# Side-chain swaps in a minibinder against Bradyrhizobium archease

The target was archease from Bradyrhizobium.

Target sequence: MRAPPAARGAGFAGFEILEHPADAKLRARGATLEELFAHAAEGLMSYLFGGATPQAQPGQTETIRIDAPDLEALLVDWLSELLYRATAEHRAYVDFRIIEICEHKLIASARTVSSEAIDDIKAITHHELSIRRQNGGWEASIVFDI

Starting binder sequence: VIEELRKELKAAEKIYRHAMNYFRQSTEYMEEKRRERAAAGAASGNSPESLPELIPFAESVKQYNEGRRERLEKFKRKRKAAKAELRAAERQ

In silico complex, binder last:
Amino acid sequence: MRAPPAARGAGFAGFEILEHPADAKLRARGATLEELFAHAAEGLMSYLFGGATPQAQPGQTETIRIDAPDLEALLVDWLSELLYRATAEHRAYVDFRIIEICEHKLIASARTVSSEAIDDIKAITHHELSIRRQNGGWEASIVFDI
Amino acid sequence: VIEELRKELKAAEKIYRHAMNYFRQSTEYMEEKRRERAAAGAASGNSPESLPELIPFAESVKQYNEGRRERLEKFKRKRKAAKAELRAAERQ
């Protein structure tokens, strides 16, 4: 028998990382698009910084704005921007709050915490990318090239 | 101090490589999506589904690709600056 389902919140909301020898796959769920994108960001941070996101130290709040031609590109750009910022500043991002989201636009805030990444990602990819409605909510899958 | 600058250069190089890979993948992906929309429009009589009309979508793709190119150039400049700073510190 495989390990119990790694889903956080059995059957919806949350995220899970599915690892493979050459890549990692993020699955995220949310009752709303806001929750979906926040959970995806949390999954990215969990991968980069080691499972438990550091708890609140006082930190700078940053606003992130993304425009994209469709929802899939929006998700990839969202995670890519977070990857760029986290790498450049040696910081984890926590306390994601999605202020506004539609198919073409995301405005969010997050707080930074000094931290060093324990893993690396070469690219956020479009491979096996999906975003769909499921069970009255949303589910997304996206592959990290590692 | 030298080790810190080396670490920062390594980070800038990672970011630049990621931006290059992303720009290439994103350009190929968006071009494919544009072709799919054009083919679907020709087959179905041009009803857009969940996105704006074909012309606004093509313009949105163009702006998106230009934004990614600008970001790539930004990271290229940051890598260059980090390298210069390390070189200067190594001379001192």

All structures and binding outcomes below were computed, and none was measured in an experiment.

## 1. H18Q

His18, in the binder's first helix, lay against target Ser80, Leu83, Ala123 and Ile124 and hydrogen-bonded to the Ile124 backbone. H18Q left predicted binding level with the starting design, which remained the reference, or best design so far.

Gln18 kept the Leu83 contact and hydrogen-bonded to target Thr87 and the Ile121 backbone. These bonds may have offset the lost ring packing.

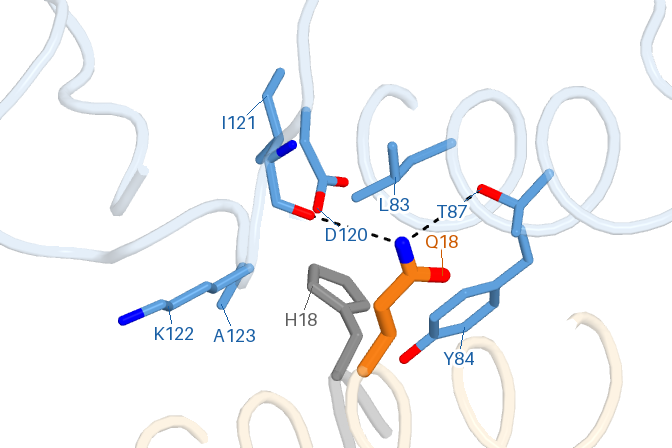
H18Q near target Leu83, Thr87 and Ile121, with the old side chain gray, the new one orange and target residues blue. These views use one predicted model apiece and draw its polar contacts as dashes; the text goes by what most predictions agree on, which may be fewer bonds.

## 2. Y64K

Tyr64, in the binder's second helix, covered target Ala68, Pro69, Ala73 and Asp77 and hydrogen-bonded to Asp77. With Y64K, the complex was predicted to form less readily.

The candidate could not be placed reliably on the target. Although lysine can pair with aspartate, its flexible chain was probably a poor substitute for a broad ring on this partly nonpolar patch.

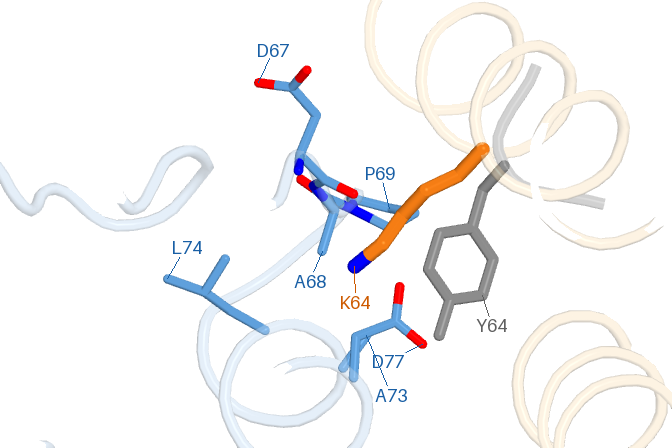
Y64K laid onto the earlier design's pose, near target Ala68, Pro69, Ala73 and Asp77.

## 3. M20K/Q25S

In the binder's first helix, Met20 had no consistent target contact and Gln25 only grazed target Thr125 and His126. Provided M20K/Q25S was present, the binder's hold was predicted to tighten, and this candidate became the reference.

Ser25 hydrogen-bonded to target His126, while Lys20 stayed out of contact. A short hydroxyl side chain plausibly suited this loop, although neither swap was tested alone.

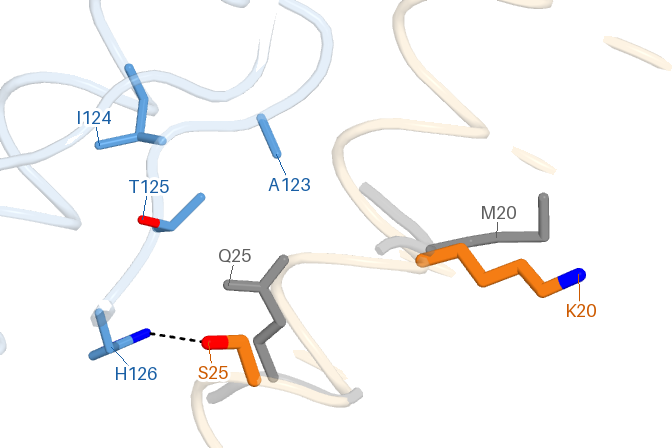
Q25S and M20K, with target Thr125 and His126.

## 4. E8M/M30L

Binder Glu8 hydrogen-bonded to target His90, and binder Met30 rested on target Pro69. E8M/M30L lowered predicted binding relative to the reference.

Leu30 still met Pro69, but Met8 made no lasting contact. Binder Lys7 also lost its salt bridge to target Glu116, and binder Ile15 left target Tyr84. These losses may explain the decline, which could not be assigned to either swap.

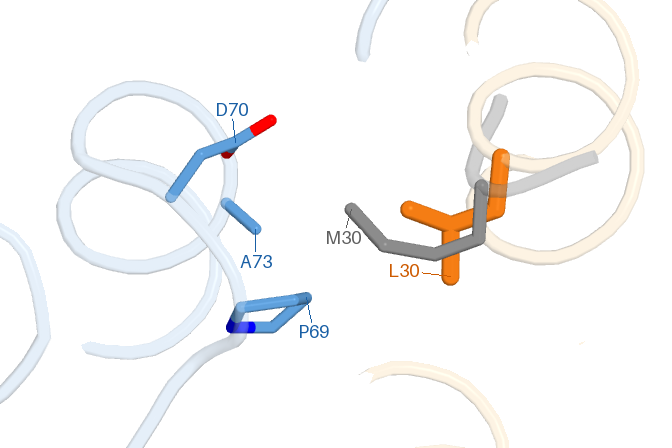
M30L beside target Pro69, Asp70 and Ala73.

## 5. I15V/R68Q/R71Y

Binder Ile15 packed against target Tyr84, Thr87 and Ala88. In the binder's second helix, Arg68 formed a salt bridge with target Asp77, while Arg71 paired with target Glu81 and leaned on Tyr84. With all three swaps, the complex was expected to form less readily.

The shorter Val15 lost steady contact, Gln68 only brushed Asp77, and Tyr71 scarcely reached Tyr84. Packing and charge pairing disappeared together, so their contributions could not be separated.

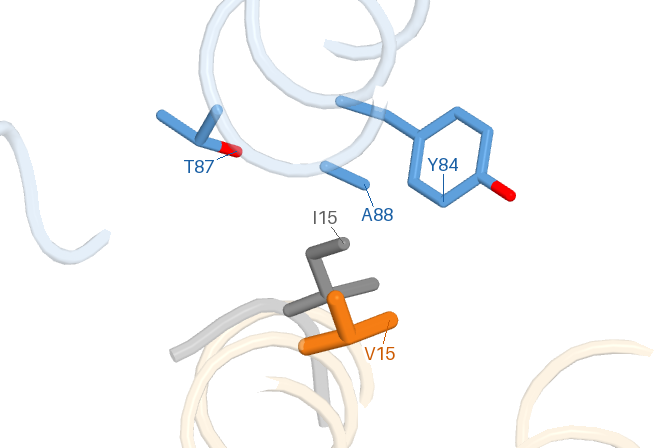
I15V beside target Tyr84, Thr87 and Ala88.

## 6. A11D/S26R/R37K

Binder Ala11, Ser26 and Arg37 made only glancing contact with target Thr87, His126 and Glu103, respectively. With A11D/S26R/R37K present, the modelled hold loosened sharply.

Asp11 hydrogen-bonded to target His90, Arg26 lay against His126, and Lys37 had no regular partner. Elsewhere, binder Phe57 left target Pro69 and the Lys7 salt bridge was lost. Larger, charged groups at positions 11 and 26 may have disturbed the binder's seating despite the new contacts.

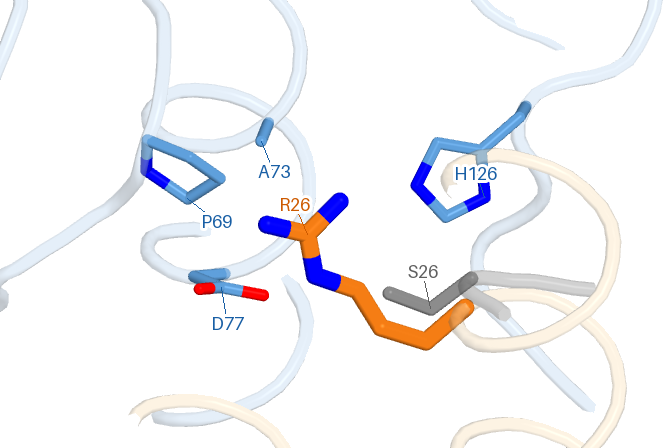
S26R among target Pro69, Ala73, Asp77 and His126.

## 7. S26A

This swap removed the hydroxyl of binder Ser26, which lightly touched target His126. Predicted binding fell below that of the reference.

Ala26 touched His126 just as lightly, so the contacts did not explain the decline.

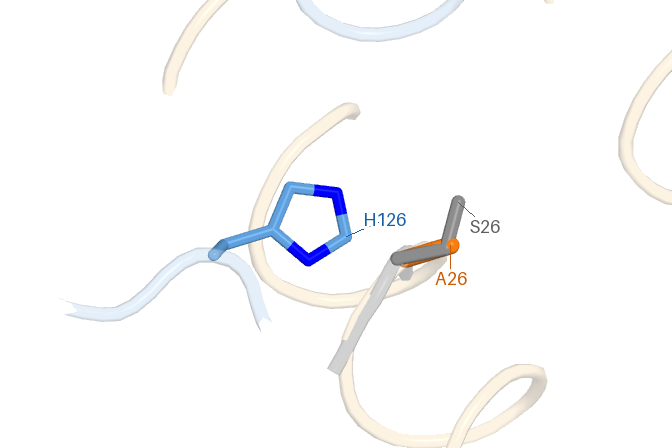
S26A beside target His126.

## 8. S26P

Binder Ser26, at the edge of contact with target His126, was next replaced by proline. The complex was predicted to form far less readily.

No dependable binding arrangement emerged. Proline lacks the backbone NH needed within a helix and may have distorted the stretch facing His126.

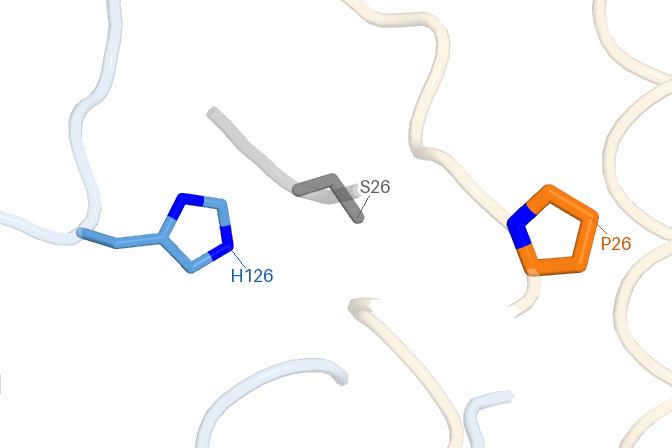
S26P laid onto the earlier design's pose, beside target His126.

## 9. A11P/I15L

Binder Ala11 grazed target Thr87, and Ile15, one turn along, sat against target Tyr84, Thr87 and Ala88. With A11P/I15L, the binder's hold was expected to loosen.

Pro11 and Leu15 kept the same partners, although the Lys7 salt bridge again disappeared. Helix strain from proline or a poorer fit of leucine could have been responsible.

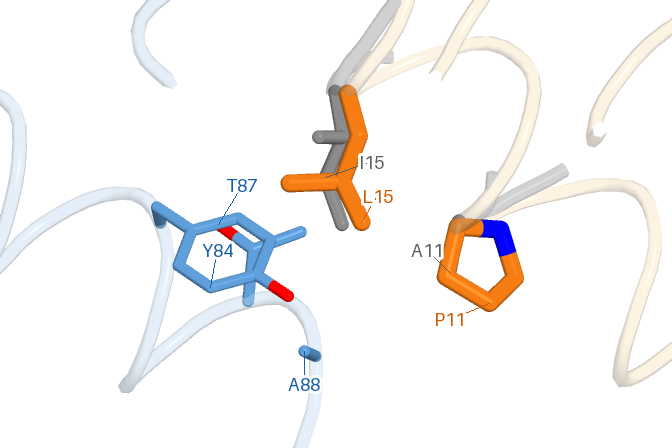
I15L and A11P, with target Tyr84, Thr87 and Ala88.

## 10. Y22K

Binder Tyr22 lay between target Val76 and His126 and hydrogen-bonded to target Asp77. Y22K reduced predicted binding substantially.

The candidate's position on the target became uncertain. As at position 64, a positive charge near Asp77 apparently could not replace an aromatic ring.

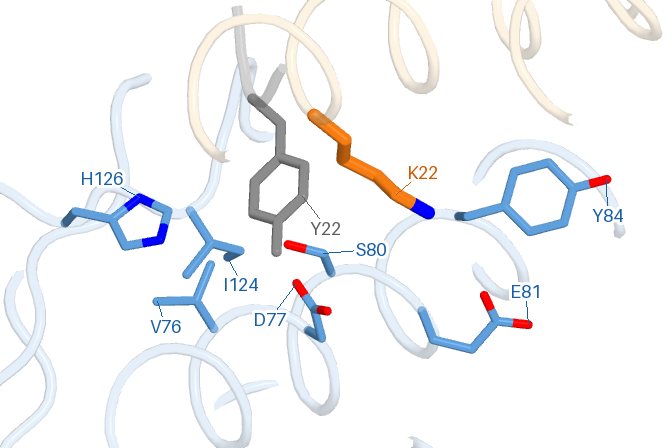
Y22K near target Val76, Asp77, Ser80 and His126.

## 11. H18Q/M30F/F57Y

In the reference, binder His18 contacted target Ser80, Leu83, Tyr84, Lys122 and Ala123, with a hydrogen bond to Tyr84. Binder Met30 and Phe57 both rested on target Pro69. With H18Q/M30F/F57Y, the complex was predicted to form far more readily, and this candidate became the reference.

Gln18 again bonded to target Thr87 and the Ile121 backbone. Phe30 covered target Pro69 and Ala73, while Tyr57 kept Pro69 and added packing and a hydrogen bond to target Asp70. The unchanged binder Tyr29 also bonded to Asp70, although Tyr22 lost its bond to target Asp77.

Because H18Q alone had been neutral in the starting design, the gain probably arose around the target's Pro69–Asp70 loop. Neither aromatic swap was isolated.

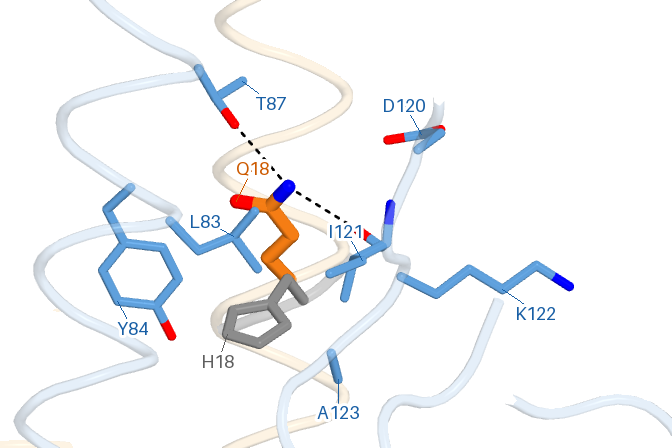
H18Q among target Leu83, Tyr84, Thr87 and Ile121.

## 12. I15F

Binder Ile15 now rested on target Thr87 and Ala88. Once I15F was introduced, the predicted hold loosened.

Phe15 reached target Tyr84 and Ala88 but not Thr87. Binder Tyr22 regained its Asp77 bond, but binder Lys7, Lys14 and Gln18 lost packing on target His90, Thr87 and Leu83, respectively. The bulky ring may have displaced this end of the helix. With the valine and leucine candidates, this suggested a site suited to isoleucine's size and shape.

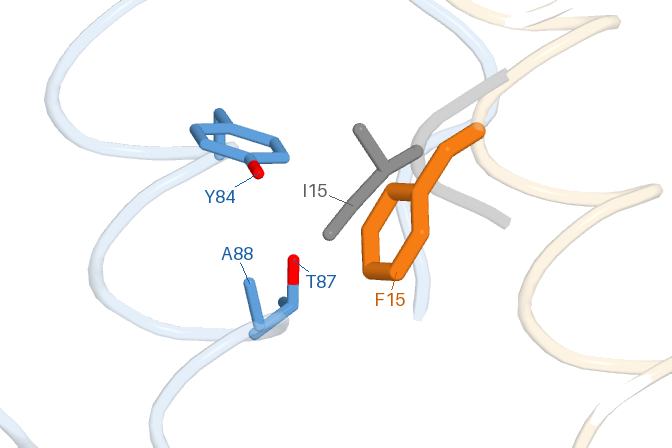
I15F beside target Tyr84, Thr87 and Ala88.

## 13. K7M/F30Y/S60T

Binder Lys7 lay on target His90 and paired with Glu116. Binder Phe30 covered target Pro69 and Ala73, and binder Ser60 skimmed Pro69. K7M/F30Y/S60T sent predicted binding far below the reference.

Met7 lost steady contact, Tyr30 kept the same partners, and Thr60 packed against Pro69. However, binder Tyr29 lost its bond to target Asp70, and both it and Tyr57 stopped packing there. Added bulk near the loop may have disrupted this arrangement, though no single swap could be blamed.

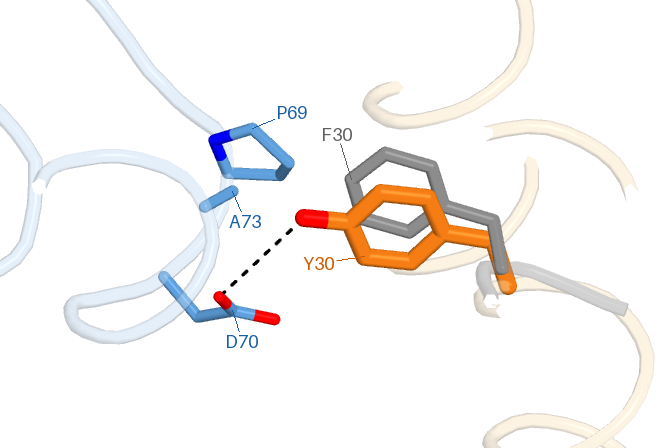
F30Y beside target Pro69, Asp70 and Ala73.

## 14. Y29F

Binder Tyr29 packed against target Asp70 and His126 and hydrogen-bonded to Asp70. With Y29F, which removed only the hydroxyl, the complex was expected to form much less readily.

Phe29 left Asp70 and lay against target Glu72, His126 and Leu129. New salt bridges from binder Lys33 to Asp70 and Glu72 did not compensate. The hydroxyl therefore appeared important for anchoring the ring at Asp70.

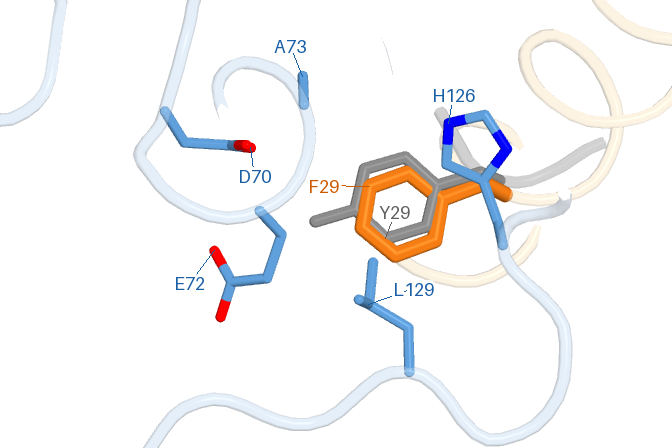
Y29F among target Asp70, Glu72, His126 and Leu129.

## 15. R68Y

Binder Arg68 formed a salt bridge with target Asp77. Provided R68Y was present, the modelled hold tightened, and this candidate became the reference.

Tyr68 itself only brushed target Ser80. However, binder Tyr22 gained packing on Asp77, and the backbone of binder Ser26 hydrogen-bonded to target His126. The benefit seemed indirect, perhaps through better seating of the first helix. The salt bridge was dispensable here, suggesting that its loss need not have caused the decline of candidate 5.

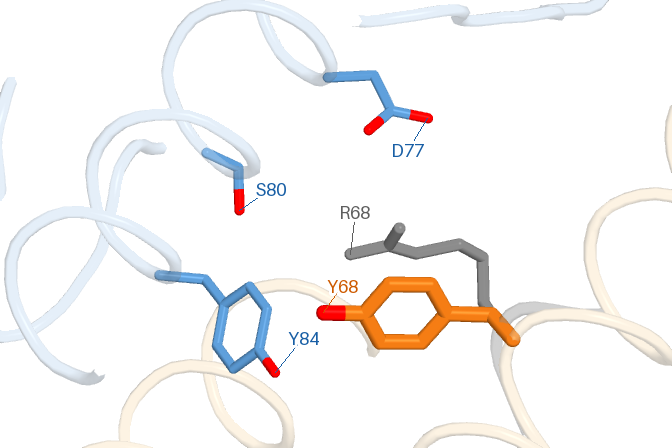
R68Y near target Asp77, Ser80 and Tyr84.

## 16. R17D/S25R/F30D

Binder Arg17 grazed target Lys122, binder Ser25 hydrogen-bonded to target His126, including its backbone, and binder Phe30 covered target Pro69 and Ala73. R17D/S25R/F30D lowered predicted binding sharply.

No reliable pose was obtained. Arginine may have crowded His126, and aspartate put a negative charge on a nonpolar patch beside target Asp70, but the swaps were not tested separately.

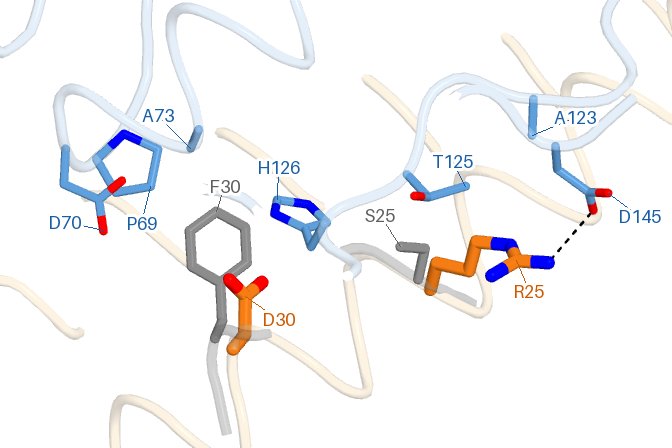
S25R and F30D, with target Pro69, Asp70, Ala73 and His126.

## Final design and the target's preferences

Candidate 15 was the best overall, carrying H18Q/M20K/Q25S/M30F/F57Y/R68Y. Its interface was modelled with confidence, and its predicted binding was far better than that of the starting design.

Final binder sequence: VIEELRKELKAAEKIYRQAKNYFRSSTEYFEEKRRERAAAGAASGNSPESLPELIPYAESVKQYNEGYRERLEKFKRKRKAAKAELRAAERQ

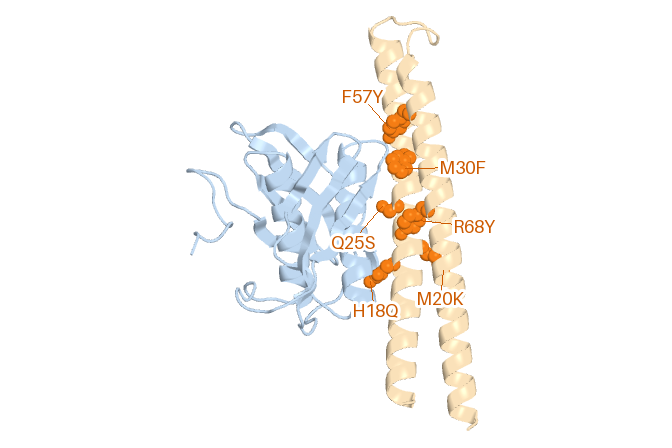
The final complex, with the target pale blue, the binder pale orange and side chains that differ from the start as orange spheres.

The predictions favored aromatic side chains around the target's Pro69–Asp70 loop and the adjoining helix. Binder Phe30 covered Pro69 and Ala73, Tyr29 and Tyr57 offered hydroxyls to Asp70, and Tyr22 and Tyr64 packed around Asp77. Single swaps supported tyrosine at binder positions 22, 29 and 64, and favored it over arginine at 68.

Beside target His126, the predictions favored serine at binder positions 25 and 26. Near target Tyr84, Thr87 and Ala88, they favored the medium-sized, branched Ile15, while either glutamine or histidine served at position 18. Salt bridges from binder Lys14 to target Asp120 and from binder Arg71 to target Glu81 persisted but were never tested alone.

The predictions argued against replacing the interface tyrosines with lysine, removing the Tyr29 hydroxyl, enlarging Ile15 or placing proline within the first helix. Less conclusively, they also disfavored new charges at binder positions 11, 25, 26 and 30.